# Designing a nanobody around an exposed phenylalanine on a PIN-family toxin

The most distinctive feature of this site is a phenylalanine on a helix, a flat greasy ring with charged side chains for neighbours. A binder has to cover the grease without upsetting the charges.

The target is the putative toxin component of a toxin-antitoxin system, a PIN-family protein from Chloroflexota; the sequence here may be one domain of it. PIN-domain toxins typically cut RNA. The binder is a nanobody, a single antibody domain that usually grips through three loops, CDR1 to CDR3. Structures and outcomes alike are computed, not measured: every verdict on binding rests on a score for a modelled interface.

Target sequence: MFEDVTVLRTTNDTNVWVSGINWPLGNAGRVLVALREGRYVHVTSLEILFEIARVLREYFDFSDEDAYQWFQEIGELSEVVLPVERIHAIDADPTDDKFLECALTGRCDYIVSGDRHLLDLRSYRNVEILTVAAFLERLAGPLR

Starting nanobody: EVQLVESGGGLVQAGGSLRLSCVASGIMDDGHAYAWYRQPPGNERDWVATIWGSFKFYADSVKGRFTVSRDNAKNTLYLQMNSLEPEDTATYYCWDALRDIWGQGTLVTVSS

Backbone model:
């Protein structure tokens, strides 16, 4: 018998991570704190991890070493999956399909995102797509 | 079972160059990340460089002097090391991030 606690499983989009890292006192930062406290399981992929590192380096002036350190820290906090199915659901921004691929592979309950193209889907194959604020509300409520 | 084998290490004078190779027994592809680490004598293993697709990341201590690259047709990861210093003396390891597999290492000794 597993220790069967209802623990939410999410894939957080790149900008949730980038915002939480650069503005740790904001809502995205609170999502990252909740992860460190073990309040949910985060699922990610190498493609998402490298996108986070790239954005930190290219747009926030992180050194290679600091960006790579975040790559490693996020990987250690997460379940890292290798998606095998390629999904073509977001015509307006196909680079967002990687979050659907990751979340399905990791059997996530949610994708946490501020991106309009993802949020407009509302859900995809029983994965619900939430804003950061909505996800924080789910963490405060009864656990499943 | 995938294995990684490093080669190209040896003794070199300060200011010199070496090119390390890491041959994988399995297929390398652009979707996987590969890295070089090094372990100086009596010290912890330190990150050197990482490559994933076209993205390359370098430790501050080697940036500008070392270049990581790969040849997928040859299943080989490379580390070009220029302007070597005695502090670069270490055993160098390659690592397959997805499979969490390490090579056995190749020793680089930089003499003053």
């Amino acid at each position: 018998m597993f220790e069967d606690v209802t623990v939410l499983r999410t894939t957080n989009d790149t900008n949730v991570w980038v915002s939480g890292i650069n503005w740790p006192l904001g809502n995205a930062g609170r999502v990252l704190v909740a992860l460190r406290e073990g309040r949910y399981v985060h699922v990610t992929s190498l493609e998402i991890l490298f996108e986070i590192a790239r954005v930190l380096r290219e747009y926030f002036d992180f050194s290679d070493e600091d960006a790579y350190q975040w790559f490693q820290e996020i990987g250690e906090l997460s379940e890292v999956v290798l998606p095998v199915e390629r999904i073509h659901a977001i015509d307006a921004d196909p680079t967002d399909d990687k979050f659907l691929e990751c979340a399905l592979t990791g059997r996530c309950d949610y994708i946490v995102s501020g991106d309009r193209h993802l949020l407009d889907l509302r859900s995809y194959r029983n994965v619900e797509i939430l804003t950061v604020a909505a996800f924080l509300e789910r963490l405060a409520g009864p656990l499943r | 079972e995938v294995q990684l084998v490093e080669s190209g290490g040896g003794l070199v004078q300060a200011g010199g160059s070496l090119r390390l190779s890491c041959v994988a027994s399995g297929i390398m592809d652009d979707g996987h990340a590969y890295a070089w680490y090094r372990q100086p004598p009596g010290n912890e293993r330190d990150w050197v460089a990482t490559i994933w697709g076209s993205f390359k990341f370098y430790a501050d201590s080697v940036k500008g002097r070392f270049t990581v690259s790969r040849d997928n047709a040859k299943n080989t990861l490379y580390l070009q090391m220029n302007s070597l210093e005695p502090e670069d003396t270490a055993t160098y390891y390659c690592w397959d991030a997805l499979r969490d597999i390490w090579g056995q290492g190749t020793l680089v000794t930089v003499s003053s």

Both chains are numbered sequentially, so nanobody positions may not match standard antibody schemes. The phenylalanine is the target's F50. In the starting model, the binder's A33, T50, W52 and F57 all pack on it. L98 in CDR3 covers the target's L46 and L82, while K63 in the framework forms a salt bridge with the target's D64.

## A33→S/L98→E

Does the A33→S/L98→E variant gain or lose affinity relative to the starting design? It is predicted to lose a great deal. A33, in CDR1, packs on the target's F50, and L98, in CDR3, on L46 and L82. The variant has no dependable modelled placement, so its new contacts can't be read. A likely reason is that glutamate puts a charge where leucine had met two greasy leucines, though the swaps aren't separated. The starting design stays the best design so far.

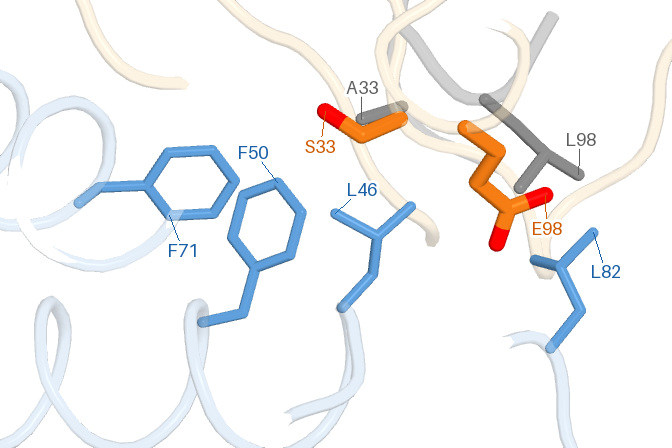
A33→S and L98→E near the target's L46, F50, F71 and L82, with old side chains gray, new ones orange and target residues blue. Dashes in these pictures mark polar contacts in a single prediction; a bond that most other predictions lack is treated as absent in the text.

## K56→R/Y58→S

Does K56→R/Y58→S improve the predicted affinity? No, it drops, plainly but not drastically. Both residues sit in CDR2 and use their backbones to hydrogen-bond the target, K56 to R57 and Y58 to D64. Since a side-chain swap needn't remove a backbone bond, these contacts don't explain the loss, and the variant's own pose is too uncertain to help. The starting design carries on.

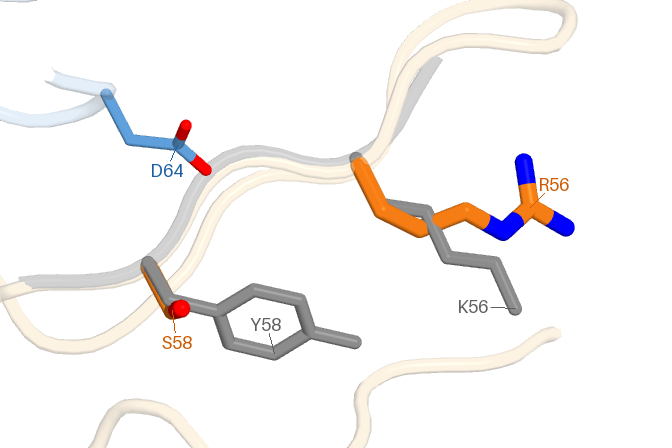
K56→R and Y58→S laid onto the earlier design's pose, near the target's D64.

## K56→Q/F57→D

Would K56→Q/F57→D hurt the binder's predicted grip on the target? Yes, severely. F57, in CDR2, packs on the target's F50, A53, R57 and D64, while its neighbour K56 offers R57 a backbone hydrogen bond. No trustworthy pose emerges for the variant. Aspartate probably suits this spot badly because it swaps a greasy ring for a negative charge close to the target's own D64. The glutamine may matter too, and neither swap is kept.

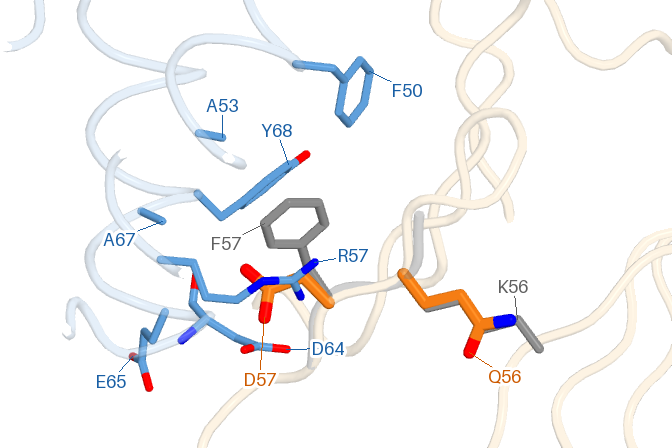
K56→Q and F57→D laid onto the earlier design's pose, near the target's F50, A53, R57, D64, E65, A67 and Y68.

## W52→M/K56→E/F57→Y/L98→F

Does this four-part variant gain or lose affinity relative to the best design so far? The prediction is a large loss. Before the change, W52 packs on the target's E47 and F50, F57 on its neighbouring patch, and L98 on L46 and L82; K56 contributes its backbone bond to R57. Afterwards the model can't place the binder with confidence. Changing the size or shape of three packed side chains at once may simply spoil the fit, but no single swap can be blamed. The starting design still stands.

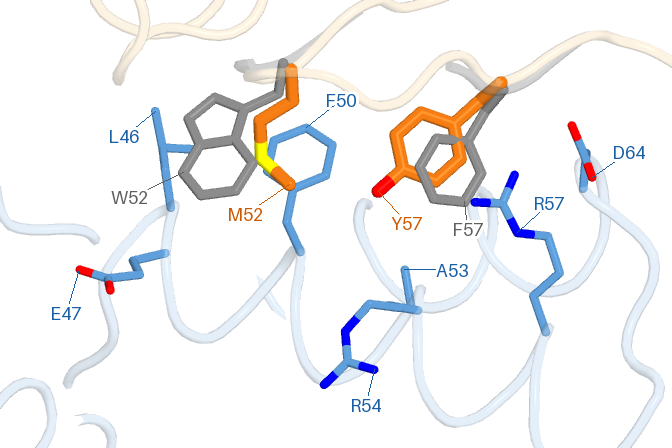
W52→M and F57→Y laid onto the earlier design's pose, near the target's L46, E47, F50, A53, R54, R57 and D64.

## G31→D/A97→Y

Does G31→D/A97→Y improve the predicted affinity? Yes, by a large margin. Neither G31 in CDR1 nor A97 in CDR3 had a steady contact with the target. Now D31 packs on L82, and Y97 reaches L46, F71 and V80. A33 and W52, though unchanged, also pick up L46. The likely gain is a broad aromatic ring over greasy residues that alanine was too small to reach, although D31 arrives with it and may share the credit. Both swaps are carried forward.

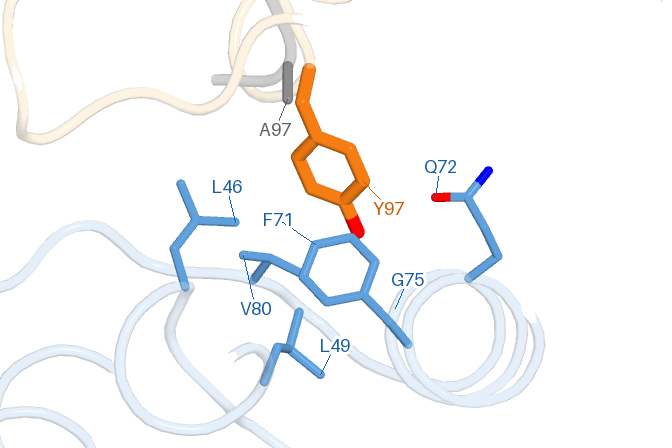
A97→Y near the target's L46, L49, F71, Q72, G75 and V80.

## W52→Y/G53→R

Would W52→Y/G53→R hurt the predicted grip? No, it is expected to improve it, by a plain margin. Y52 keeps all the contacts W52 had, with the target's L46, E47 and F50. G53, also in CDR2, had no steady partner, and R53 now makes only marginal contact with E47. One possible benefit is arginine's positive charge near that negative glutamate, but the contact is too slight to settle it. Both swaps join the best design so far.

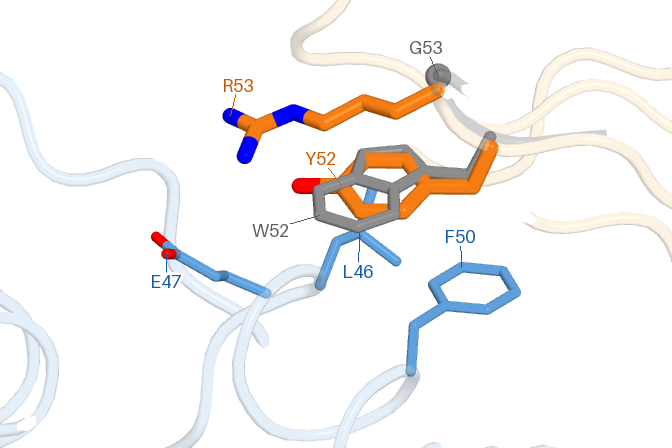
W52→Y and G53→R near the target's L46, E47 and F50.

## D31→Y/F57→S

Does the D31→Y/F57→S variant gain or lose affinity? It loses heavily, according to the prediction. Y31 still packs on the target's L82, as D31 did, and L98 even gains V80. At position 57, though, serine keeps D64 and gives up F50, A53 and R57. A small polar side chain probably can't cover what the phenylalanine ring covered, though the pair was tested together. D31 and F57 both stay.

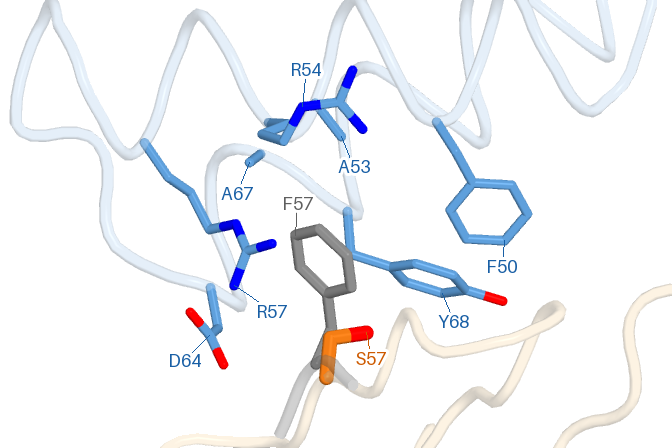
F57→S near the target's F50, A53, R54, R57, D64, A67 and Y68.

## Y52→E/R53→Y/K56→R/F57→E

Does this CDR2 rewrite improve the predicted affinity? No, it falls sharply. Y52 had packed on the target's L46, E47 and F50, F57 on F50, A53, R57 and D64, with R53 just touching E47 and K56 bonded to R57 through its backbone. The new version has no reliable pose. Two added glutamates would sit near the target's E47 and D64, so like charges are a reasonable suspect, with four swaps sharing the blame. The best design so far is unchanged.

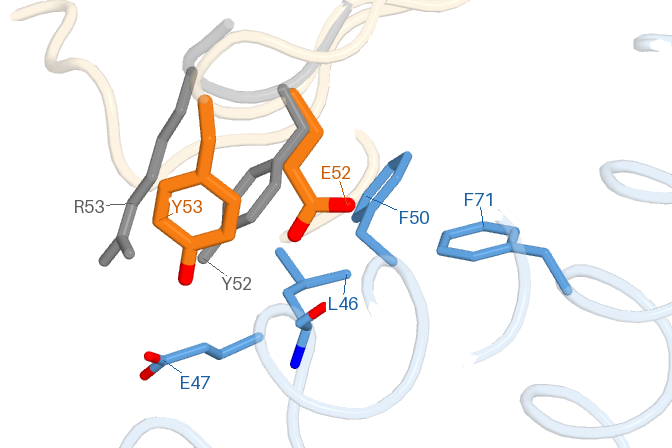
Y52→E and R53→Y laid onto the earlier design's pose, near the target's L46, E47, F50 and F71.

## A35→W/Y52→N/F55→E/F57→D

Would these four swaps hurt the predicted grip? Yes, badly. A35, in CDR1, only grazes the target's Y68, but the other three matter more: Y52 packs on L46, E47 and F50, F55 on F50 and R54, and F57 on the patch from F50 to D64. All three aromatic rings give way to polar or charged groups, which probably strips the cover from F50. The modelled pose is again too unsure to show what replaces those contacts. None of the swaps is retained.

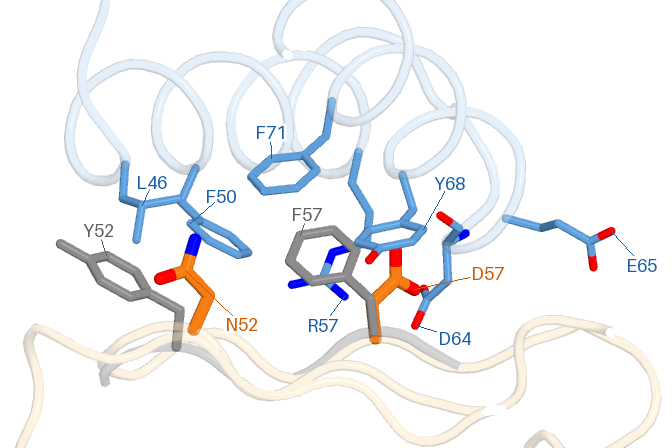
Y52→N and F57→D laid onto the earlier design's pose, near the target's L46, F50, R57, D64, E65, Y68 and F71.

## M28→L/F55→L/K56→I/L98→I

Does this variant gain or lose affinity relative to the best design so far? It gains, plainly, by prediction. Yet the contacts hardly move. L55 still packs on the target's F50 and R54, I56 keeps the backbone bond to R57, I98 stays on L46, and position 28 in CDR1 has no steady contact either way. Elsewhere F57 adds Y68 while A33 lets go of L46. Removing lysine's positive charge near R57 may help, but that is tentative. All four swaps are carried forward.

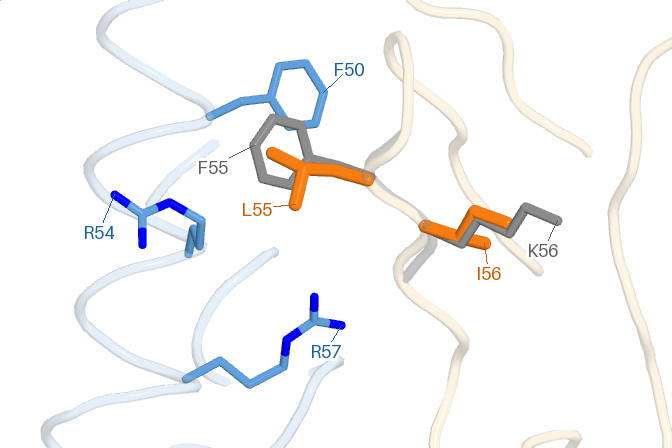
F55→L and K56→I near the target's F50, R54 and R57.

## L55→F/I56→L

Does L55→F/I56→L improve the predicted affinity? No, it drops by a plain margin. The first swap restores the earlier phenylalanine, and the second trades one greasy side chain for another of the same size. F55 packs on the target's F50 and R54 just as L55 did, and L56 keeps the backbone bond to R57. The listed contacts therefore don't explain the loss. L55 and I56 remain.

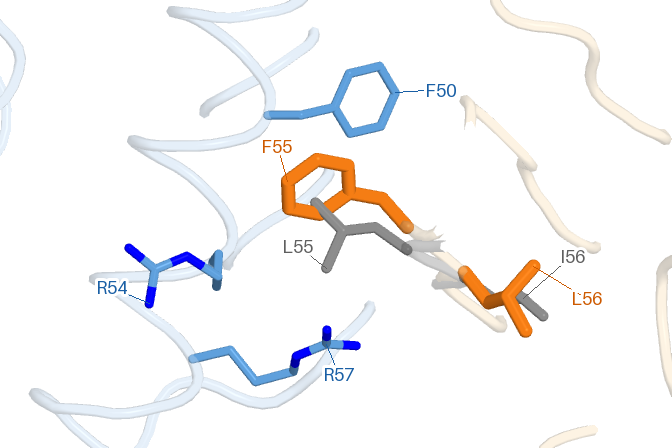
L55→F and I56→L near the target's F50, R54 and R57.

## F57→G/Y58→I

Would F57→G/Y58→I hurt the predicted grip? Yes, by a wide margin. F57 now packs on five target residues, F50, A53, R57, D64 and Y68, while Y58 bonds to D64 through its backbone. With no confident placement for the variant, its replacements can't be judged directly. Still, glycine has no side chain to cover the patch, which is probably a large part of the cost. Both original residues stay.

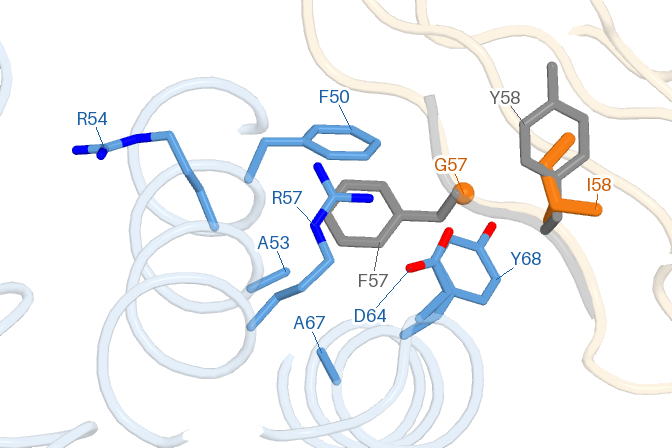
F57→G and Y58→I laid onto the earlier design's pose, near the target's F50, A53, R54, R57, D64, A67 and Y68.

## A33→G/L55→E/I56→F/Y97→K

Does this variant gain or lose affinity? A large loss is predicted, even though it makes a new salt bridge, from E55 to the target's R54. F56 keeps the backbone bond to R57, and K63 is no longer close to that like-charged arginine. Against this, G33 and E55 no longer pack on F50, and K97 holds L46 but drops F71. The lost greasy cover probably outweighs the gained charge pair. The best design so far is kept.

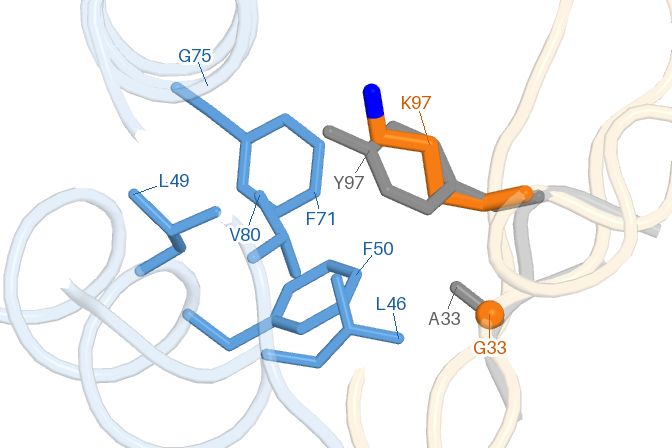
A33→G and Y97→K near the target's L46, L49, F50, F71, G75 and V80.

## D29→T/A33→P/I56→T/I98→V

Does this set improve the predicted affinity? No, it holds about steady. P33 packs on the target's F50 and adds L46, while V98 moves from L46 to L82. T56 preserves the backbone bond to R57, and position 29 in CDR1 has no steady contact before or after. Compact, mostly nonpolar side chains at 33 and 98 probably keep the greasy contacts roughly in balance. With no gain, the swaps aren't adopted.

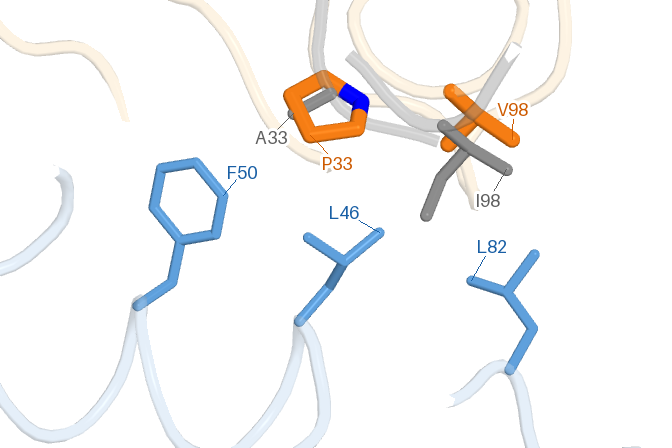
A33→P and I98→V near the target's L46, F50 and L82.

## H32→K/I56→Y

Would H32→K/I56→Y hurt the predicted grip? Yes, plainly, though not drastically. In CDR1, K32 grazes the target's L46 and L82 much as H32 did, and Y56 keeps the backbone bond to R57. K63 also moves out of range of its like-charged neighbour R57, which ought to help if anything. The contacts leave the drop unexplained. H32 and I56 stay in place.

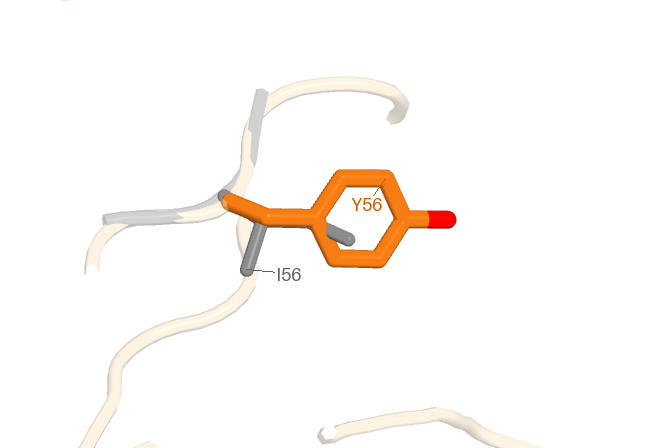
I56→Y, with no target residue close enough to be drawn.

## The best design overall

The strongest prediction belongs to the design that combines G31→D/A97→Y, W52→Y/G53→R and M28→L/F55→L/K56→I/L98→I. It is predicted to bind far better than the starting nanobody.

Final nanobody: EVQLVESGGGLVQAGGSLRLSCVASGILDDDHAYAWYRQPPGNERDWVATIYRSLIFYADSVKGRFTVSRDNAKNTLYLQMNSLEPEDTATYYCWDYIRDIWGQGTLVTVSS

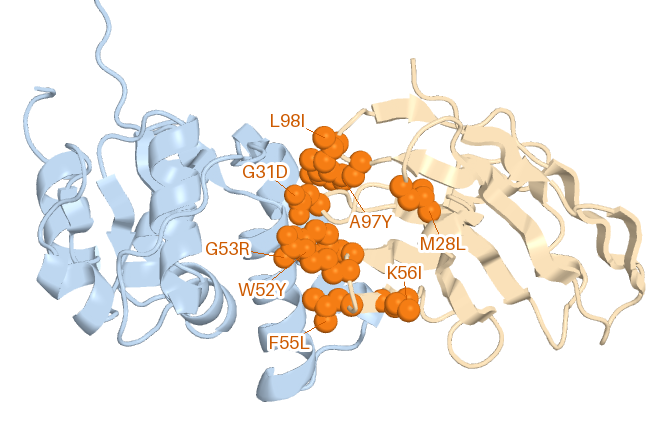
The whole final complex, with the target pale blue, the binder pale orange and the side chains that differ from the start as orange spheres.

## What this target wants from a binder

The predictions favor a greasy, well-shaped cover over the target's F50 and L46, with charge kept to the rim. Position 57 is the clearest case. Phenylalanine spans F50, A53, R57, D64 and Y68, and every design that replaced it, with tyrosine, serine, glycine or an acid, fell far behind, though always with other swaps alongside.

Position 52 favors an aromatic ring: tryptophan and tyrosine both serve, while methionine, glutamate and asparagine appear only in poor combinations. Position 97 favors tyrosine, which reaches L46 and F71. Position 98 suits a mid-sized aliphatic side chain such as leucine, isoleucine or valine; glutamate and phenylalanine came with large losses. Position 33 seems to want something compact, with alanine or proline safer than serine or glycine. Leucine looks best at 55, but its evidence is always tied to other swaps.

Position 56 works through its backbone, so its side chain is harder to read; isoleucine and threonine both sit in good designs. Y58 also bonds through its backbone, yet both variants that changed it lost ground. K63's salt bridge to D64 was never tested by a swap, but it is sensible to keep.

Above all, avoid acids facing the target's E47 and D64, and don't trade cover over F50 for a lone charge pair with R54.